Client: The target is a PaaI family thioesterase from Hyphomicrobiales: MEREFPQLNSGTSSFYATAVVPGGCSVRLDATEKHLRPGNTVSGPSLFTLADIGGYVCVLSHAGPDALSVTTNLNINFVRKAPAGPVDGHCRIIKLGRSLMVFEIDMRAGAEGVTVAHATGTYSIPPKPK

The starting design is a 74-residue minibinder: MEIIKKKSEKKDGKNIIRIFIADDPISELEALKLVLSQIYDLFRSGKAENSIYIFIIQDKKGKILEIFPIEIEN

Computed backbone of the complex, before any changes:
């Protein structure tokens, strides 16, 4: 795993930012073989990465690029097996403060788009210089 | 980073807005950071439109480096 987010919106990218709205965003994982467990389901670490990317997109698009932020907490519940294929994450900002953003993400997969995982997380926002 | 041009069109009842950015980001993450900065500015300025935004990062010779299609709702 790279020290930052994996490839985003590029040629070999599997993770994408797809939408931004007031108070939220959407992200997507196009899972390939490296994101799958035996039994052809999307791995927990891959879903964890998608949730983290959702927080990153939310904080930068709503708090600005100088937010130089790190995830301080991310709690995920795996509620259904995620079949091989795309996973769509729908992020909602629960709280955007001066030093902290709290968000949740609903991760949906399969032909009917059912929730396979849900996470809540916190992104720290360092104080602005000056 | 420099916004070179902005093009708007309507296709099948949907707005499509292309924003061309001249820069040479070191990585795709840095490129996404530029795009999210633009989205932040659009919301702050009140200029965000309900549209499909296509952010196009290109070098100084006009070579396309990255393309970010992102739907924005306001």
């Amino acid at each position: 795993m790279e020290r930052e987010f994996p490839q985003l919106n590029s040629g070999t990218s599997s993770f994408y930012a797809t939408a931004v709205v007031p108070g939220g965003c959407s992200v997507r994982l196009d899972a390939t073989e490296k994101h799958l467990r035996p039994g052809n389901t999307v791995s927990g670490p891959s879903l964890f990465t998608l949730a983290d990317i959702g927080g990153y997109v939310c904080v930068l698009s709503h708090a600005g690029p100088d937010a130089l932020s790190v995830t301080t907490n991310l709690n995920i519940n795996f509620v259904r097996k995620a079949p091989a294929g795309p996973v769509d994450g729908h992020c909602r900002i629960i709280k955007l403060g001066r030093s902290l953003m709290v968000f949740e993400i609903d991760m949906r997969a399969g032909a009917e788009g059912v929730t396979v995982a849900h996470a809540t997380g916190t992104y720290s926002i360092p104080p602005k210089p000056k | 980073m420099e916004i070179i041009k902005k093009k708007s069109e309507k296709k099948d009842g949907k707005n499509i807005i292309r924003i061309f950015i001249a820069d040479d980001p070191i990585s795709e993450l840095e490129a996404l950071k530029l795009v999210l900065s633009q989205i932040y500015d659009l919301f702050r300025s009140g200029k965000a439109e309900n549209s499909i935004y296509i952010f196009i990062i290109q070098d100084k010779k006009g070579k396309i480096l990255e393309i970010f299609p992102i739907e924005i709702e306001n």

Where do they meet?

Consultant: The binder's first helix lays L36 against the target's helical Y56, V57 and L60, and Y40 along target residues S61 to P65. Its fourth strand pairs with the target strand running from A17 to V21, while binder E28 reaches the target loop around L8 and S10. Every structure and binding outcome here is computed, not measured.

Client: How does the mutant S37M/E71T do?

Consultant: It ranks about level with the start. On the binder helix, methionine rests against target P65 as serine does. On the strand, threonine keeps glutamate's backbone hydrogen bonds to target T18 and V20 and its contact with A19. Those bonds use main-chain atoms, which may explain the tolerance. Neither replacement is kept.

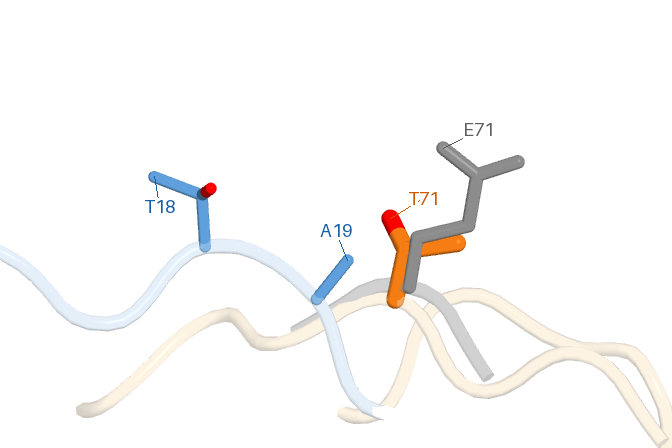
E71T beside target T18 and A19, with the old side chain gray, the new one orange and target residues blue. Throughout, dashed lines are the polar contacts of just the one model drawn; the text follows the consensus of the predictions, so the two can differ.

Client: What about L29V/K33I, both in the helix?

Consultant: The pair is predicted to be harmless, but is not adopted. The shorter valine gives up leucine's contacts with target F5 and Y56, and isoleucine, like lysine, only grazes the target. Binder E28 also loses target Q7 and L8, so these contacts appear dispensable.

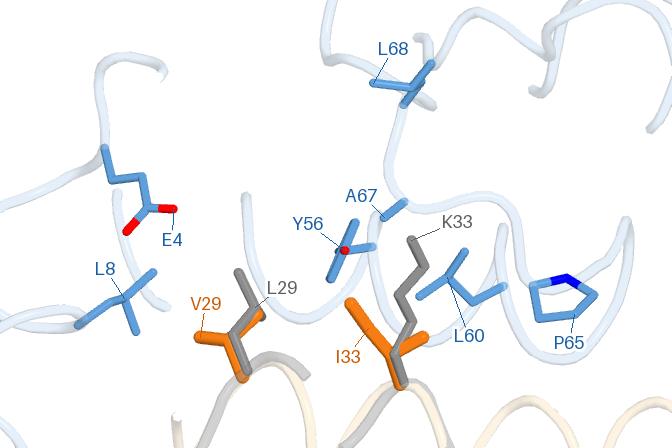
L29V and K33I with target residues including L8, Y56 and L60.

Client: And I70Q, in the fourth strand?

Consultant: That is a large predicted loss. Isoleucine lies against target A19, whereas glutamine meets target Y16 in a shifted pose. Binder F43, F68 and I72 find new contacts, and E28 loses some. A polar amide probably cannot supply the nonpolar packing that seats this strand, so I70 stays.

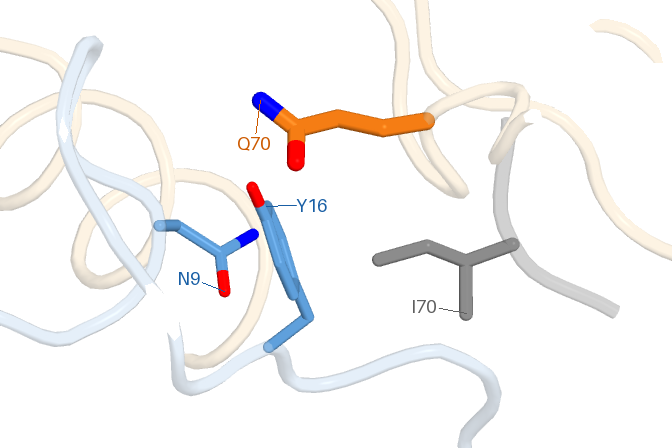
I70Q near target N9 and Y16, with the old binder overlaid on the new pose.

Client: What happens with L36E/F43W?

Consultant: It ranks far lower, and the binder has no reliable placement. In the starting helix, L36 meets target Y56, V57 and L60, and F43 meets target V20, V21 and P22. Burying a charge in the first patch would likely be costly, though the bulkier tryptophan may share the blame.

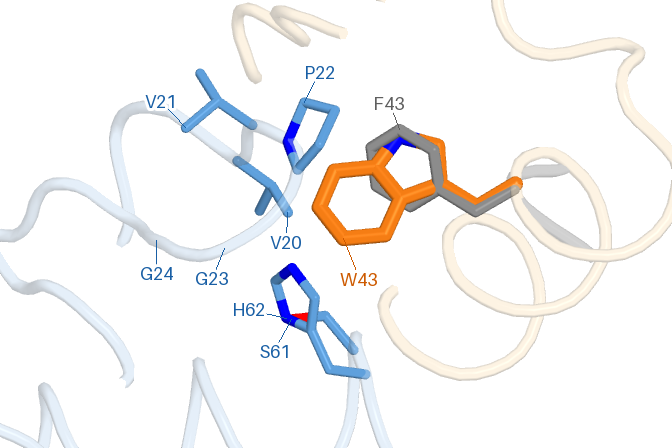
F43W overlaid on the earlier pose, near target V20, V21, P22 and H62.

Client: How about L36R/F68Q?

Consultant: This is predicted to be very harmful, again with no trustworthy pose. Arginine puts a positive charge where leucine faces the hydrophobic patch, and glutamine replaces a strand ring that touches target N9. I suspect the patch disfavors either charge, but this pair cannot separate the two replacements.

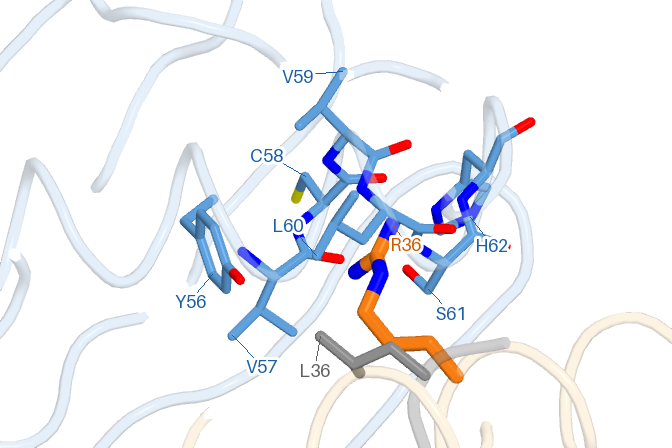
L36R overlaid on the earlier pose, near target Y56, V57 and L60.

Client: What does F68L do alone?

Consultant: It is computed to be neutral. Leucine touches target N9 as phenylalanine does, and binder E28 adds a hydrogen bond to target T12. The aromatic ring seems unnecessary, but the start remains the best design so far.

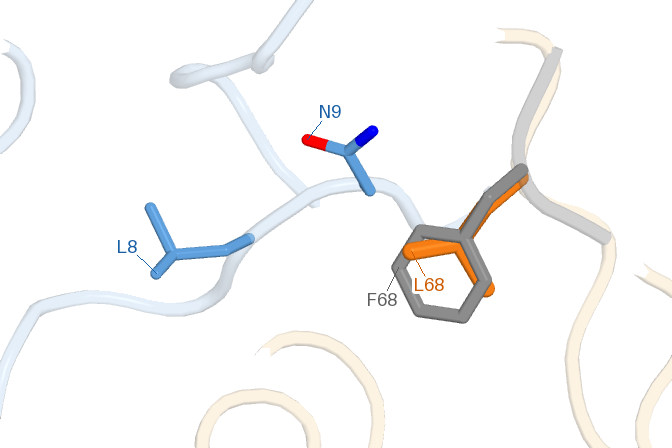
F68L beside target L8 and N9.

Client: And the combination S37Q/F68L?

Consultant: The ranking hardly moves, and neither is kept. Glutamine retains serine's contact with target P65, while L68 now has no consistent partner. Binder L32 picks up target Y56, and E28 bonds to target T12. Contact from binder position 68 looks optional.

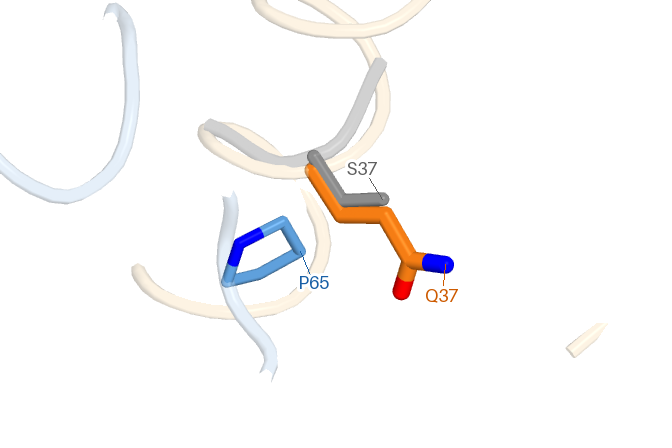
S37Q beside target P65.

Client: What comes of F43Y, in the helix?

Consultant: It is expected to enhance affinity. The ring still lies against target V20 and P22, though no longer V21, and tyrosine adds a hydrogen bond to the V20 backbone. Binder K33 also settles against target L60. The likely benefit is a hydroxyl that satisfies a backbone polar group while the ring preserves nonpolar packing. This becomes the best design so far.

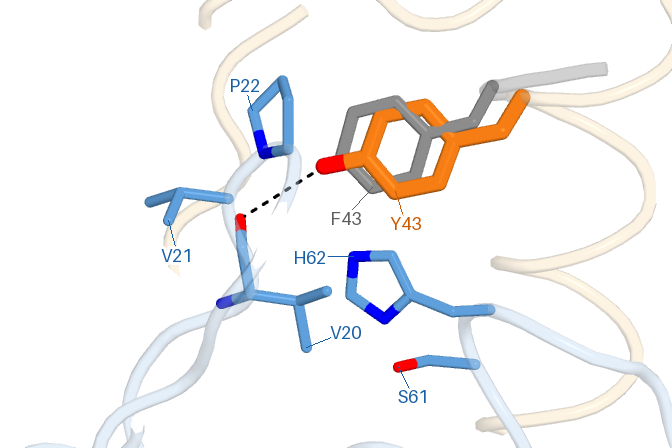
F43Y with target V20, V21, P22, S61 and H62.

Client: Building on that, how does K33W/I67L fare?

Consultant: It ranks about the same as the F43Y design and is set aside. Tryptophan keeps lysine's contact with target L60 and extends to P65. In the binder strand, position 67 leaves target L8 and merely brushes N9. Either both changes matter little or they offset each other.

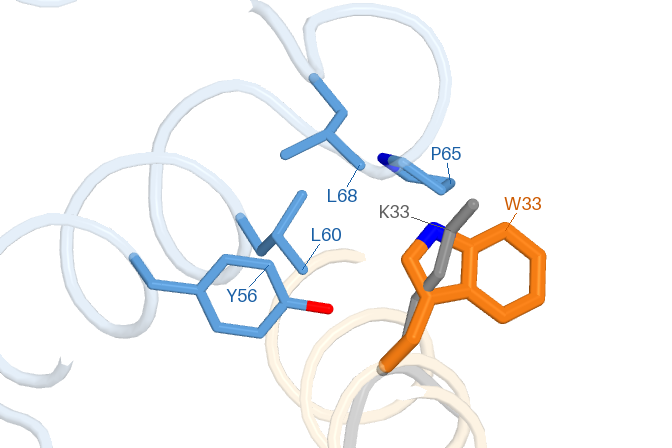
K33W with target Y56, L60, P65 and L68.

Client: What about K33R by itself?

Consultant: It is predicted to be harmless, with no gain. Arginine keeps target L60, reaches P65 and hydrogen-bonds to that proline's backbone. Such a bond may only repay the cost of displacing water, but the contacts do not settle that. K33 stays.

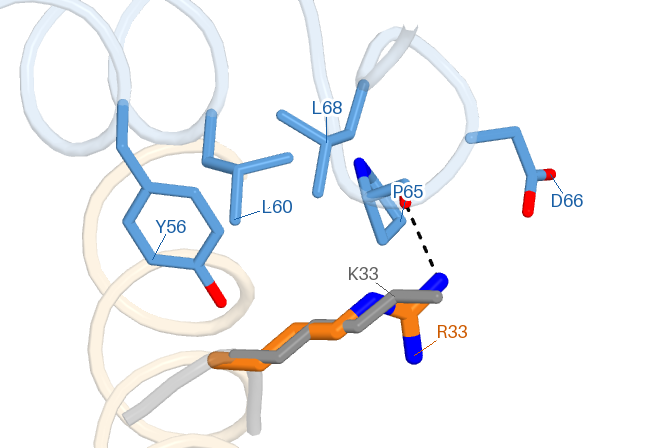
K33R with target Y56, L60, P65, D66 and L68.

Client: And K33E/I67T?

Consultant: No real change is predicted, so neither carries forward. Glutamate keeps target L60 and adds packing and a hydrogen bond with Y56, which binder L36 stops touching. Threonine gives up target L8 and only skims N9. Tolerance of a charge reversal suggests that binder position 33 makes no important electrostatic interaction.

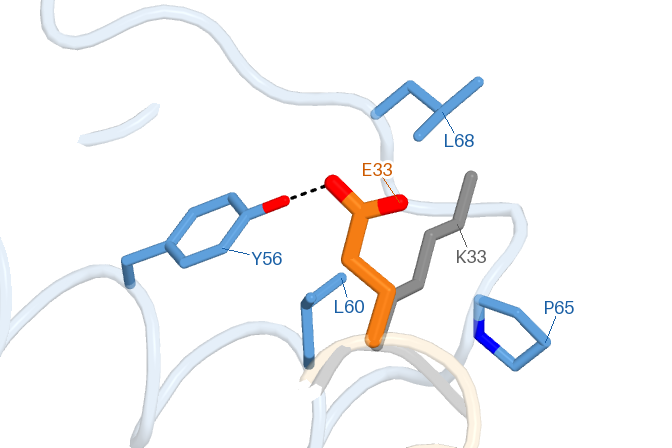
K33E with target Y56, L60, P65 and L68.

Client: What is the result for L36Q?

Consultant: It is expected to reduce affinity sharply. Leucine's packing against target Y56, V57 and L60 gives way to a complex too uncertain to interpret. This replacement stands alone and is uncharged, so polarity here seems enough to spoil the fit. The same could apply to the glutamate and arginine mutants.

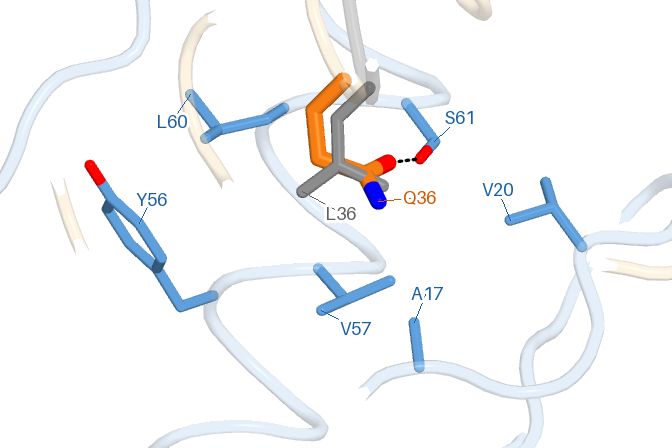
L36Q with target residues including Y56, V57 and L60.

Client: How does I39L/Y40L, in the same helix, turn out?

Consultant: It is computed to be strongly unfavorable, and no dependable pose emerges. In the best design so far, I39 touches target V20, and Y40 spans target S61, H62, A63, G64 and P65. Leucine probably cannot cover that stretch as a broad ring does, although the altered branching at position 39 could also contribute.

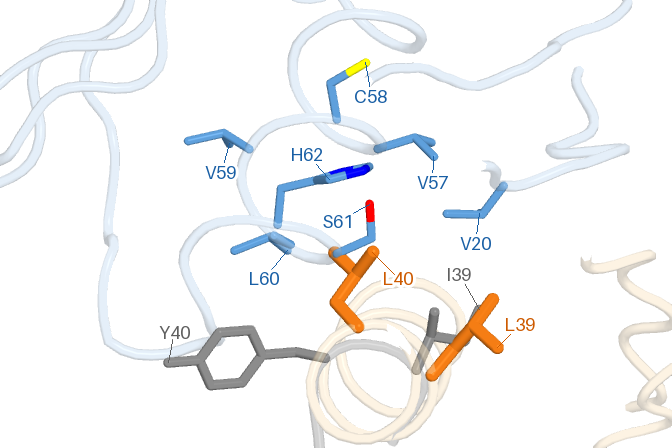
I39L and Y40L overlaid on the earlier pose, near target V20, S61 and H62.

Client: What about E71T on its own?

Consultant: It ranks level with the best design so far and is not retained. The backbone bonds to target T18 and V20 persist, as does the contact with A19. Threonine suits strands, and the pairing apparently has no need of glutamate's charge.

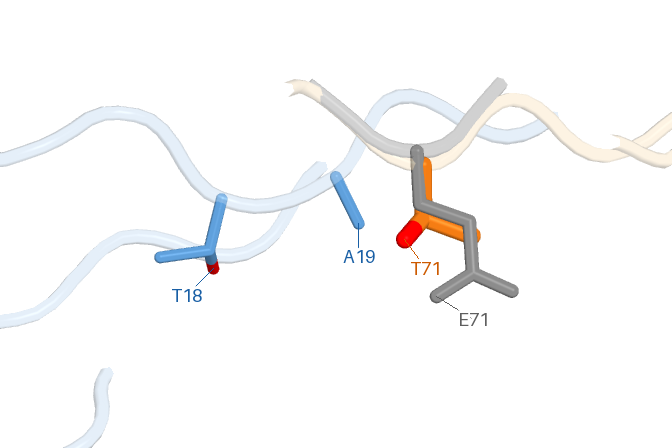
E71T beside target T18 and A19.

Client: And L36Y/N74M?

Consultant: That mutant ranks much lower. Tyrosine still touches target V57 and L60 but loses Y56, and binder Y43 loses target P22. At the binder's tail, methionine only grazes P22, as asparagine does. I infer that the large, polar-tipped ring fits leucine's place poorly, though its effect is not isolated.

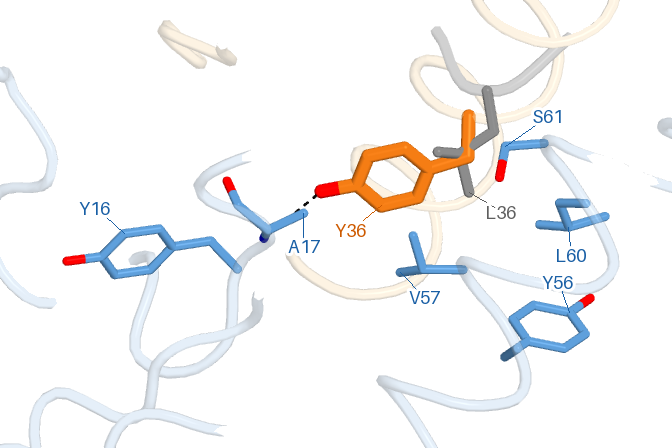
L36Y with target residues including Y56, V57, L60 and S61.

Client: What does K33Y/E73R give?

Consultant: Neither a predicted gain nor a loss, so it is left behind. Like arginine at position 33, tyrosine keeps target L60 and adds packing and a backbone bond at P65. On the binder strand, R73 preserves glutamate's backbone bond to target V20 and its contact with V21, despite the opposite charge.

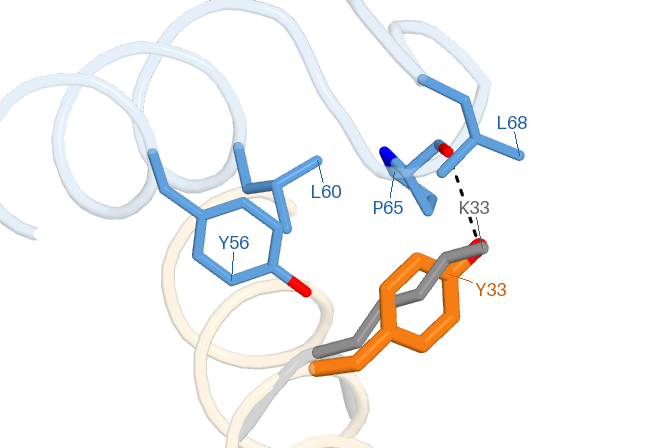
K33Y with target Y56, L60, P65 and L68.

Client: How about L36I/I70L?

Consultant: It is predicted to be harmful. Binder position 36 keeps target L60 but trades Y56 and V57 for S61, while position 70 moves from target A19 to A17. Both side chains remain hydrophobic and equal in size, so shape probably matters at one or both sites. The originals stay.

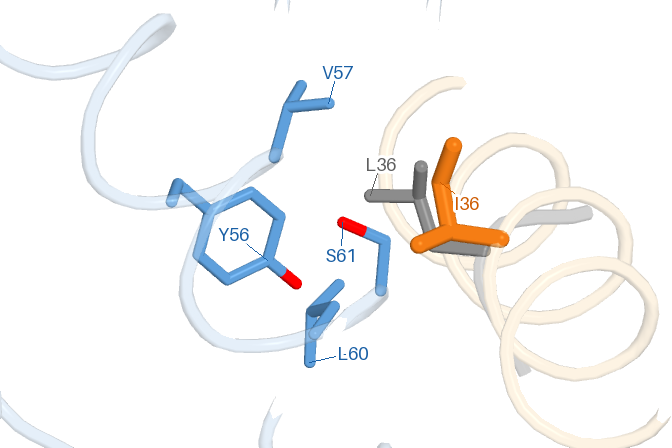
L36I with target Y56, V57, L60 and S61.

Client: And E71L/E73T, in the fourth strand?

Consultant: The pair is predicted to be helpful and is kept. The contacts are unchanged and do not explain why: L71 bonds through its backbone to target T18 and V20 and touches A19, while T73 bonds to V20 and touches V21. Uncharged side chains may suit those nonpolar neighbors better than glutamates, but neither replacement can be credited alone.

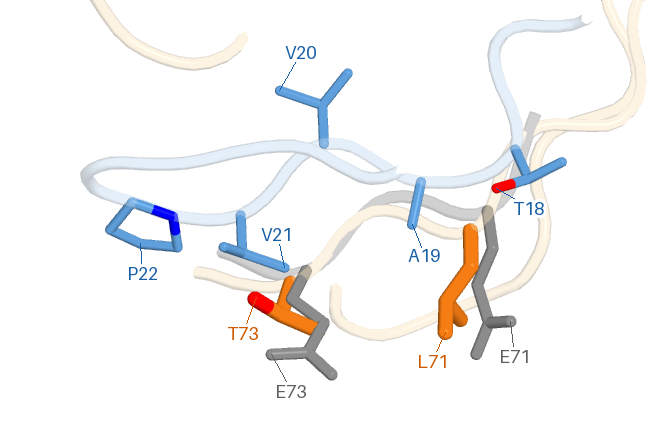
E71L and E73T along target T18, A19, V20, V21 and P22.

Client: Which design is best overall?

Consultant: The one carrying F43Y/E71L/E73T, which ranks far higher than the start and has a confidently predicted interface: MEIIKKKSEKKDGKNIIRIFIADDPISELEALKLVLSQIYDLYRSGKAENSIYIFIIQDKKGKILEIFPILITN

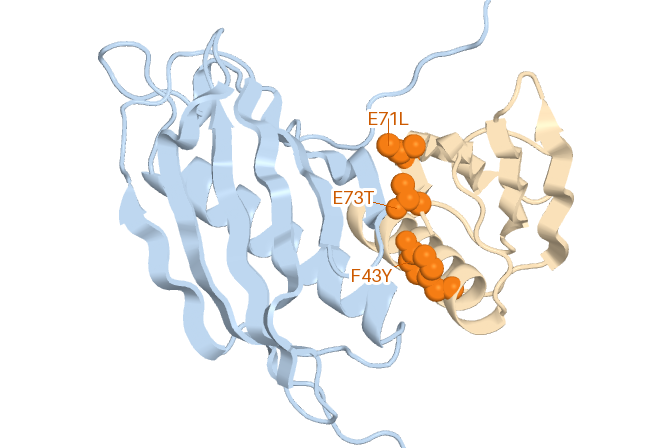
The final complex, with the target pale blue, the binder pale orange and the side chains of F43Y/E71L/E73T as orange spheres.

Client: So what does this target want from a binder?

Consultant: The predictions favor a closely fitted hydrophobic helix beside a paired strand. On the binder helix, that means leucine at 36 against target Y56, V57 and L60, and tyrosine at 43 to pack against target V20 and bond to its backbone. I39 and Y40, facing target V20 and S61 to P65, are best retained, though the evidence covers them only as a pair.

On the binder strand, they favor isoleucine at 70 against target A19, with leucine at 71 and threonine at 73 together maintaining the backbone pairing to target T18 and V20.

Binder positions 29, 33, 37, 67 and 68 tolerate the replacements tried, and extra contacts from 33 bring no predicted gain. The changes to avoid are a polar residue such as glutamine at 36 or 70 and, judging from paired replacements, charge, extra bulk or different branching at 36.